# Reading a nanobody interface with ComN, mutation by mutation

The target was competence protein ComN from Bacillaceae.

Target sequence: MEKHPAEIYKDHLRPFLYSKLEEFKILGYDDVEHESLWSYLIHKKWKQKKELPLHELAGHILSVKIGDFMNYATVEAFKSSNWLESDEGQEALDELLR

Starting nanobody, numbered sequentially along the chain: QVQLQESGGGLVQPGGSLRLSCAASGDVNSALITGWYRQSPGKQRELVATITWAERAYHVYSVKGRFTISRENAKNAWYLQMNSLKPEDTGVYYCHAALLNGRTSWGQGTQVTVSS

Co-folded model of the target and the binder:
């Protein structure tokens, strides 16, 4: 499986990840894990896998909005349920994310 | 760690109402998705209603218009208002939370019996 281009910068980006997590904590969301935020970036925000310079990646991290991250986390939580395999589960997901 | 406790179940006549409450203790800001499931004898536990951190709600077709889920984030609580109850609504009702850290939590269950 091909590695996401941003992975080579993960250590350099770590201070920006921590800064965003502290922002989330100030907003009242103090249990967001580092790997959960990284997963959001890799799989949602940077899903196109374009090769970007470090400063653009850092800017993207700093621009993450709690609402967009929380919507992603909500979808991931639903994916852990067999219920999403039904027609009703798909309708529910569409309605909850509208 | 989050612990969940249901209350409000009981015996009620068809057409009656009950209000279930779920109280959460522990990490208060972590619940992404909260909801209610039920289990009838001999059947698998099924979703009844769910509500997200942004207070967007979904109710399964069989209860839509009769049941209303809500949540009070400041109190770490969510509720299921059940109106126009039918015998087929009988079962054990469980509250459920899916948390930011990827963990889930279930209550112990409360019995709801709809019978004449």
């Amino acid at each position: 499986m091909e590695k996401h281009p941003a992975e080579i910068y993960k250590d350099h980006l770590r201070p920006f990840l921590y800064s965003k997590l502290e922002e989330f904590k100030i907003l009242g969301y103090d249990d967001v894990e580092h790997e959960s935020l990284w997963s959001y970036l890799i799989h949602k925000k940077w899903k196109q896998k374009k090769e970007l310079p470090l400063h653009e990646l850092a800017g993207h991290i700093l621009s993450v909005k709690i609402g967009d991250f929380m919507n992603y986390a909500t979808v991931e939580a639903f994916k852990s349920s067999n219920w999403l395999e039904s027609d009703e589960g798909q309708e529910a997901l569409d309605e909850l994310l509208r | 760690q989050v612990q969940l406790q249901e209350s409000g179940g009981g015996l009620v006549q068809p057409g009656g109402s009950l209000r279930l409450s779920c109280a959460a203790s522990g990490d208060v800001n972590s619940a992404l998705i909260t909801g209610w499931y039920r289990q009838s004898p001999g059947k698998q536990r099924e979703l009844v209603a769910t509500i997200t951190w942004a207070e967007r709600a979904y109710h399964v077709y069989s209860v839509k218009g009769r049941f209303t889920i809500s949540r009070e984030n400041a109190k770490n609580a969510w509720y299921l208002q059940m109106n126009s109850l039918k015998p087929e609504d009988t079962g054990v009702y469980y509250c459920h939370a899916a948390l930011l850290n990827g963990r889930t939590s279930w209550g112990q269950g409360t019995q709801v019996t709809v019978s004449s």

Every structure and binding effect described here was computed, and none was measured.

## 1. p.Leu32Arg

We began in the binder's CDR1 loop with p.Leu32Arg, and predicted affinity fell sharply against the starting design, our initial reference. Leucine had rested against the target's Met70 and Ala73, whereas the arginine candidate could not be placed reliably on the target. The likely difficulty was a long, charged side chain facing a nonpolar stretch of helix.

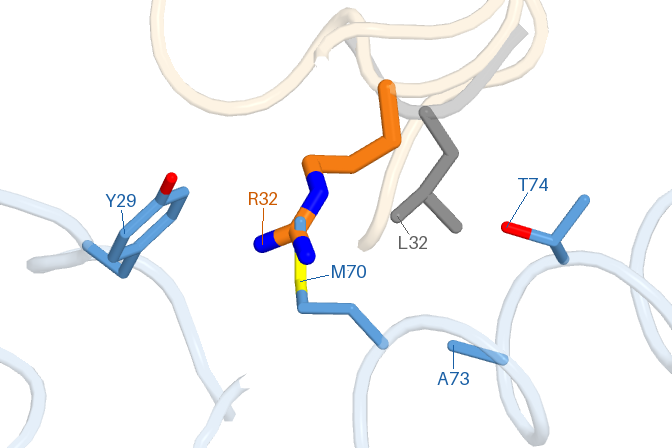
Here p.Leu32Arg is laid onto the earlier design's pose, with the old side chain gray, the new one orange, and target residues Tyr29, Met70, Ala73 and Thr74 blue. Dashes in these pictures mark polar contacts in a single prediction; the description keeps to bonds found in a majority of the models.

## 2. p.Leu32Gly

At the same position, p.Leu32Gly ranked far lower than the reference. Glycine had no side chain to cover the target's Met70 and Ala73, and no convincing complex emerged. So avoiding a charge was not enough: this patch seemed to need some hydrocarbon against it, and glycine may also have loosened the loop.

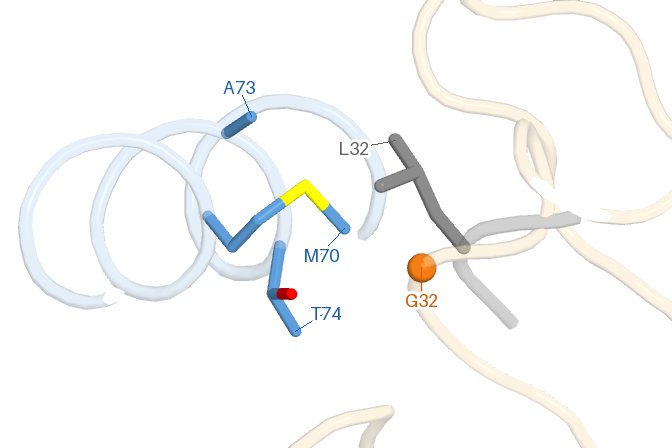
The site of p.Leu32Gly is shown beside target residues Met70, Ala73 and Thr74.

## 3. p.Ile33Thr/p.Trp53Ser

With p.Ile33Thr/p.Trp53Ser, predicted binding was much weaker. In the reference, Ile33 in CDR1 had met the target's Thr74 and Phe78, while Trp53 in CDR2 had covered its Gly67 and Met70. Both replacements were smaller and more polar, and the binder's placement became uncertain. Lost hydrophobic surface was a plausible cause, though this candidate could not separate the two mutations.

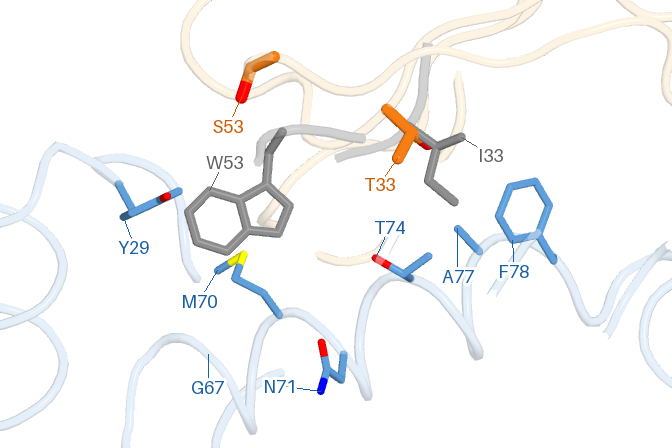
The pair p.Ile33Thr/p.Trp53Ser appears with target residues including Gly67, Met70, Thr74 and Phe78.

## 4. p.Tyr58Trp

Next came p.Tyr58Trp in CDR2, and predicted affinity rose. Tyrosine had sat against the target's Trp83, Glu88, Ala92 and Leu96, with a hydrogen bond to Glu88. Tryptophan kept those neighbours without the bond, suggesting that nonpolar ring surface suited this site better than a hydroxyl did.

Elsewhere, binder Asn29 reached target Asp31 and binder Leu32 reached target Thr74, while framework Val60 left target Glu88. This candidate became the reference.

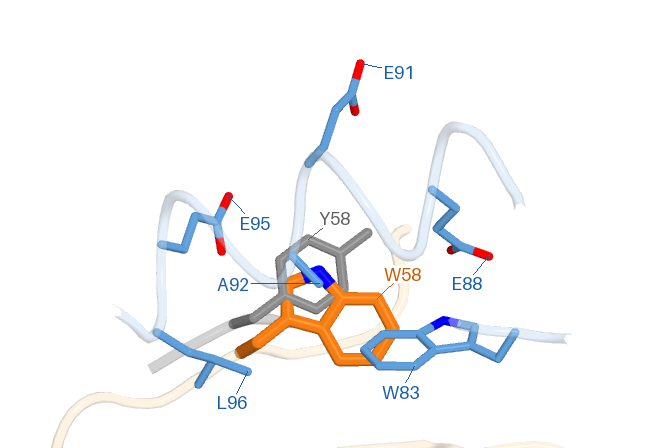
Target residues Trp83, Glu88, Ala92 and Leu96 are among those drawn around p.Tyr58Trp.

## 5. p.Ser30Tyr

Back in CDR1, p.Ser30Tyr had a strongly negative predicted effect. The serine's backbone had formed a hydrogen bond to the target's Asp31, but with tyrosine there was no dependable bound arrangement. Since tyrosine has the same backbone groups, its bulky ring may have kept the loop from sitting close to the target.

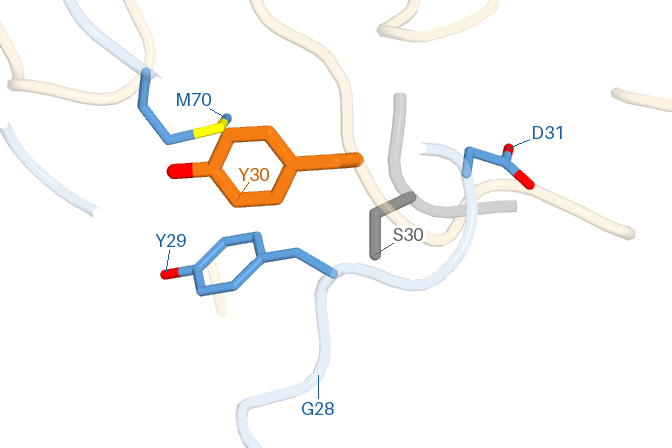
This view shows p.Ser30Tyr with target residues Gly28, Tyr29, Asp31 and Met70.

## 6. p.Arg56Thr

Predicted binding was greatly reduced by p.Arg56Thr in CDR2. Arginine had lain along the target's Leu96 and Arg98 and donated a hydrogen bond to the backbone of its Glu95. Threonine removed a positive charge close to target Arg98, which might have looked helpful, yet the model no longer settled on a trustworthy complex. Arginine's reach and hydrogen bonding apparently outweighed any repulsion.

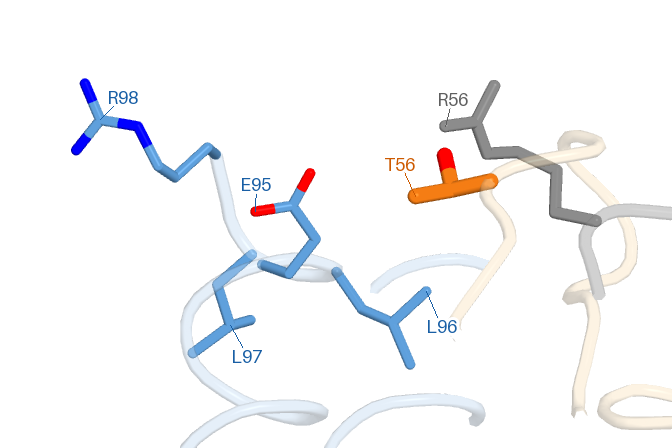
Target residues Glu95, Leu96, Leu97 and Arg98 accompany p.Arg56Thr.

## 7. p.Leu32Pro/p.Ile33Leu

The candidate carrying p.Leu32Pro/p.Ile33Leu ranked higher and became the reference. Proline kept leucine's contacts with the target's Met70, Ala73 and Thr74, while Leu33 held on to target Phe78 but gave up Thr74. Binder Trp58 gained a hydrogen bond to target Glu88 and contact with Glu91. Binder Ser30 met target Tyr29, and binder Asn29 left target Asp31.

Proline may have stiffened CDR1 while still offering a nonpolar surface, but the gain belonged to the pair, and both mutations went forward.

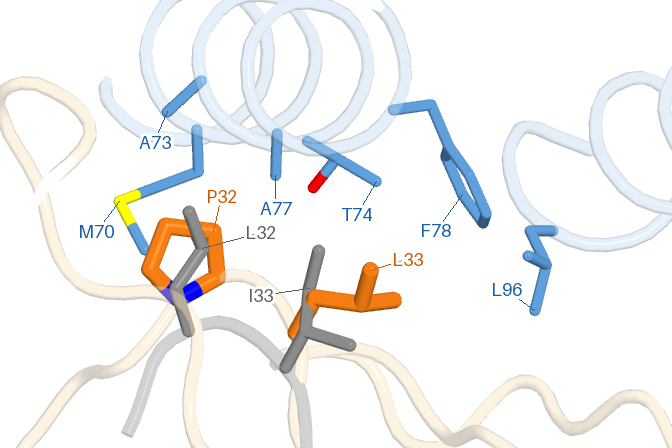
The neighbouring mutations p.Leu32Pro/p.Ile33Leu are shown with target residues including Met70, Ala73, Thr74 and Phe78.

## 8. p.Trp53Phe

With p.Trp53Phe in CDR2, predicted affinity fell. Tryptophan had spanned the target's Tyr29, Gly67 and Met70, and phenylalanine no longer reached Gly67. Binder Pro32 also lost target Thr74, although Asn101 in CDR3 picked up target Glu33. A glycine leaves a shallow space on a helix surface, which the larger ring system probably filled better.

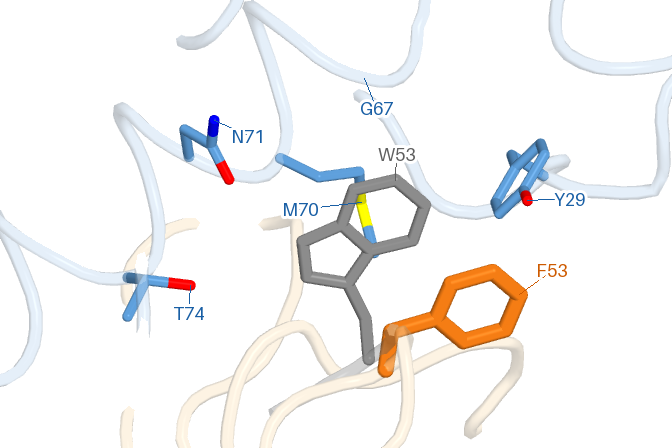
Here p.Trp53Phe is drawn near target residues Tyr29, Gly67, Met70, Asn71 and Thr74.

## 9. p.Ser30Thr/p.Leu33Ile

The predicted effect of p.Ser30Thr/p.Leu33Ile was negative. Locally, CDR1 seemed to have gained: Thr30 kept target Tyr29 and added a hydrogen bond to target Asp31, and the restored Ile33 touched target Thr74 as well as Phe78. However, binder Trp58 lost its hydrogen bond to target Glu88 and its contacts with Glu91 and Glu95. Those distant losses may have outweighed the local gains, though neither mutation could be singled out.

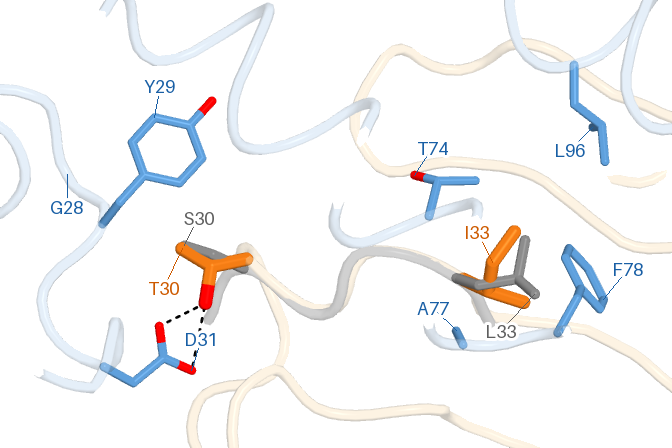
The pair p.Ser30Thr/p.Leu33Ile appears with target residues including Tyr29, Asp31, Thr74 and Phe78.

## 10. p.Pro32Ser/p.Thr52Phe

Combining p.Pro32Ser/p.Thr52Phe made predicted binding far weaker. Binder Pro32 had fitted against the target's Met70, Ala73 and Thr74, and Thr52 in CDR2 against its Leu96. The new complex was too uncertain for contacts to be read. Serine could have cost nonpolar contact and loop rigidity, phenylalanine could have crowded the interface, or both could have happened.

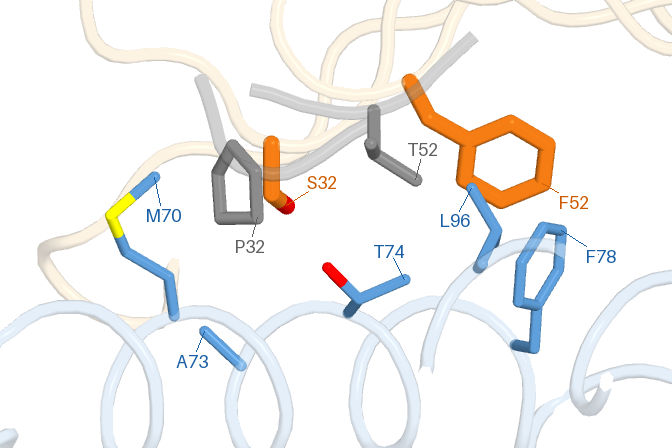
Target residues Met70, Ala73, Thr74, Phe78 and Leu96 are drawn with p.Pro32Ser/p.Thr52Phe.

## 11. p.Thr52Ile

The single mutation p.Thr52Ile ranked lower than the reference. Isoleucine kept threonine's contact with target Leu96 and added Phe78, but the binder shifted on the target. Its Pro32 traded target Met70 and Thr74 for Ala77, its Ser30 moved from target Tyr29 to Asp31, and framework Tyr37 met target Ser81. Extra bulk at position 52 seemed to come at the price of CDR1's fit.

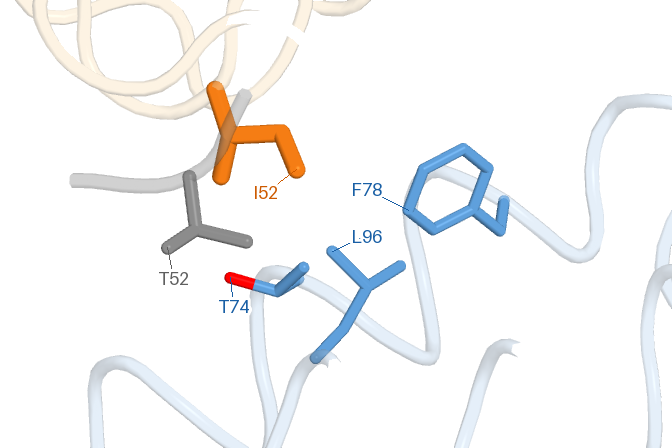
This close-up shows p.Thr52Ile beside target residues Thr74, Phe78 and Leu96.

## 12. p.Trp58Phe

Predicted binding was essentially unchanged by p.Trp58Phe, and the reference kept its tryptophan. Phenylalanine touched the same target residues, Trp83, Glu88, Glu91, Ala92, Glu95 and Leu96, without the hydrogen bond to Glu88. Binder Leu33 gained target Thr74, and framework Tyr61 gained target Glu91. This suggested that aromatic packing mattered most at position 58 and that the hydrogen bond was dispensable.

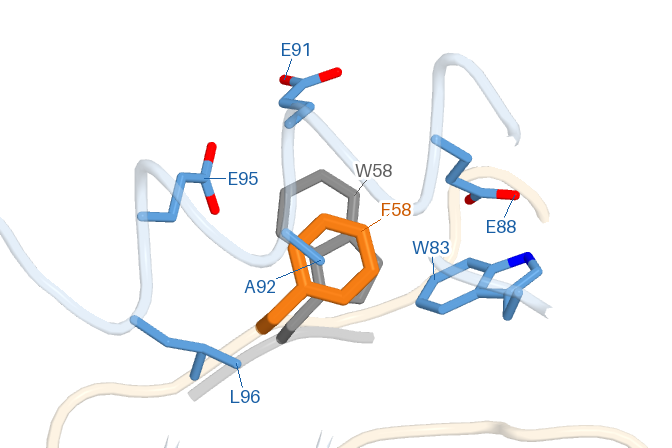
Around p.Trp58Phe are target residues Trp83, Glu88, Glu91, Ala92, Glu95 and Leu96.

## 13. p.Asn29Leu

In CDR1, p.Asn29Leu left predicted affinity about level and was not carried forward. Neither the asparagine nor the leucine made a lasting contact with the target, so the added hydrophobic surface presumably had nothing to work against.

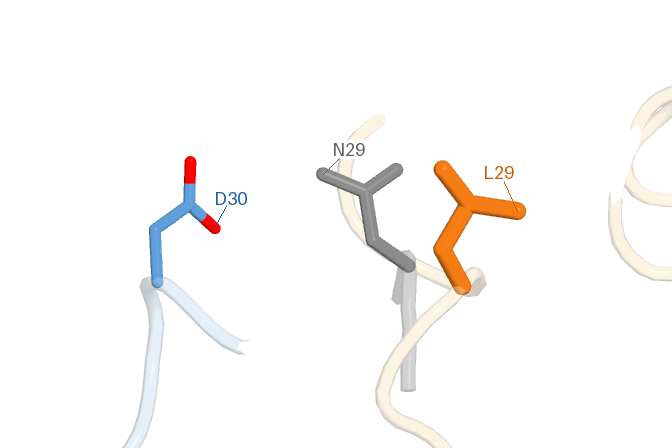
The site of p.Asn29Leu is shown with the target's Asp30.

## 14. p.Trp53Ser

Tried alone, p.Trp53Ser reduced predicted binding. Where tryptophan had covered the target's Tyr29, Gly67 and Met70, serine only grazed Met70. Other contacts were reshuffled: binder Pro32 ceded target Thr74 to Leu33, and binder Trp58 lost its hydrogen bond to target Glu88. In CDR3, Leu100 exchanged target Phe69 for Tyr29, and Asn101 met target Glu33. Together with the phenylalanine result, this pointed to a need for a broad ring at position 53.

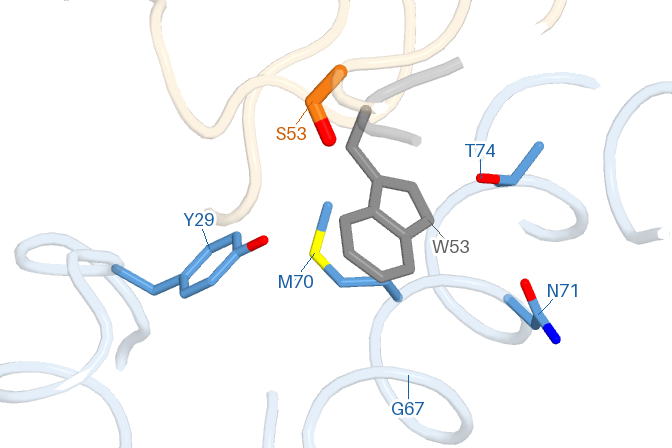
Here p.Trp53Ser appears with target residues Tyr29, Gly67, Met70, Asn71 and Thr74.

## 15. p.Arg56Asp

The charge reversal p.Arg56Asp gave weaker predicted binding. Arginine had leaned on the target's Leu96 and Arg98 and hydrogen-bonded to the Arg98 backbone. Aspartate could in principle have attracted that target arginine, but it found no stable partner. Binder Thr50 and Thr52 left target Leu96 for Trp83 and Thr74 respectively, and binder Pro32 lost target Met70. As with threonine, a short side chain seemed unable to replace arginine's reach.

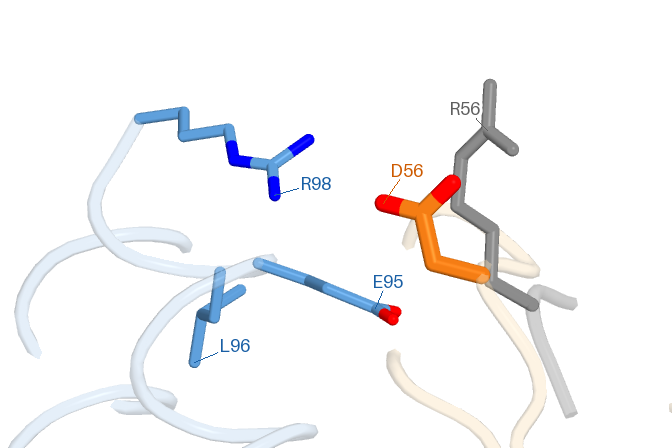
Target residues Glu95, Leu96 and Arg98 are shown beside p.Arg56Asp.

## 16. p.Asn29Lys

With p.Asn29Lys in CDR1, predicted binding was improved, and this candidate became the reference. Asparagine had had no consistent partner, whereas lysine ran along the target's Gly28 and Tyr29 and hydrogen-bonded to the backbone of its Leu27. Binder Ser30 moved from target Tyr29 to Asp31. Because leucine had made no real difference here, the benefit probably came from a longer chain ending in a hydrogen-bond donor.

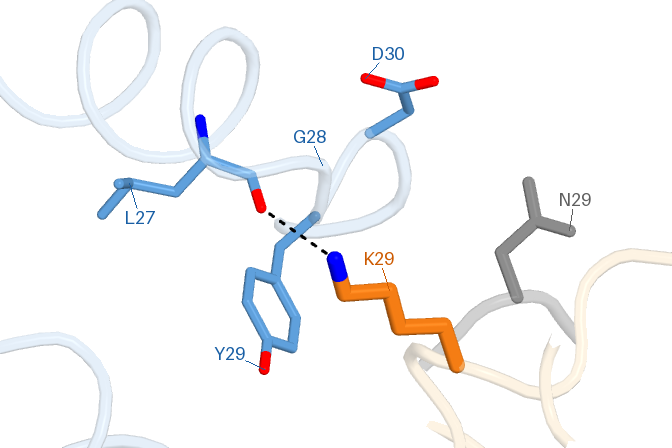
This view shows p.Asn29Lys with target residues Leu27, Gly28, Tyr29 and Asp30.

## 17. p.Thr52Ile/p.Leu100Phe

For p.Thr52Ile/p.Leu100Phe, predicted affinity fell steeply. Binder Ile52 again added target Phe78 to Leu96. In CDR3, leucine had touched the target's Asp31 and Val32, while phenylalanine met its Val32, Ser36, Phe69 and Ala73. Binder Pro32 and Trp53 gained contacts too, but Lys29 lost its hold on the target's Leu27, Gly28 and Tyr29.

The larger side chains may have pulled CDR1 off that loop. Although p.Thr52Ile had ranked lower alone, that was against an earlier reference, so phenylalanine's share remained unclear.

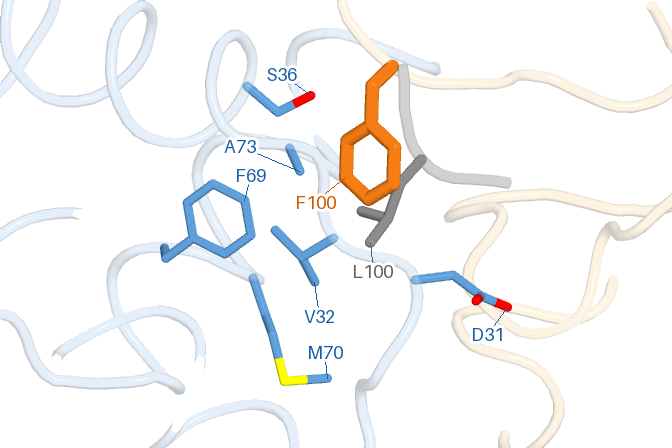
The mutation p.Leu100Phe is drawn with target residues Asp31, Val32, Ser36, Phe69, Met70 and Ala73.

## What the predictions favored

The best design overall was candidate 16, which carried p.Asn29Lys/p.Leu32Pro/p.Ile33Leu/p.Tyr58Trp. It ranked far higher than the starting nanobody, and its interface was modelled with moderate confidence.

Final sequence: QVQLQESGGGLVQPGGSLRLSCAASGDVKSAPLTGWYRQSPGKQRELVATITWAERAWHVYSVKGRFTISRENAKNAWYLQMNSLKPEDTGVYYCHAALLNGRTSWGQGTQVTVSS

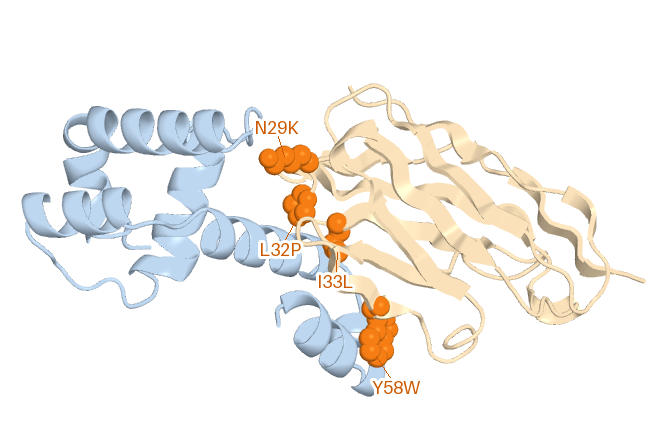
The whole final complex is shown with the target pale blue, the binder pale orange, and the side chains that differ from the start as orange spheres.

The predictions favored nonpolar cover for the target's helical surface from Gly67 to Phe78. On the binder, that meant proline or leucine at 32, an aliphatic residue at 33, and tryptophan at 53, with Pro32 and Leu33 the best pairing tried. Against the target's Trp83, Ala92 and Leu96, they favored tryptophan or phenylalanine at binder position 58.

Around this core, they favored long side chains able to hydrogen-bond to the target's backbone: Lys29 to target Leu27, and Arg56 to target Arg98 despite the like charge. Binder Ser30 and Thr52 were best left small. Framework Leu47 and Tyr61 and CDR3 Leu100 and Asn101 also met the target, but were never tested alone.

The changes to avoid, by these predictions, were arginine or glycine at binder position 32, a smaller residue at 53, a short one at 56, and extra bulk at 30 or 52. New contacts at a mutated residue were a poor guide on their own, because several candidates gained them, lost others across the interface, and ranked lower.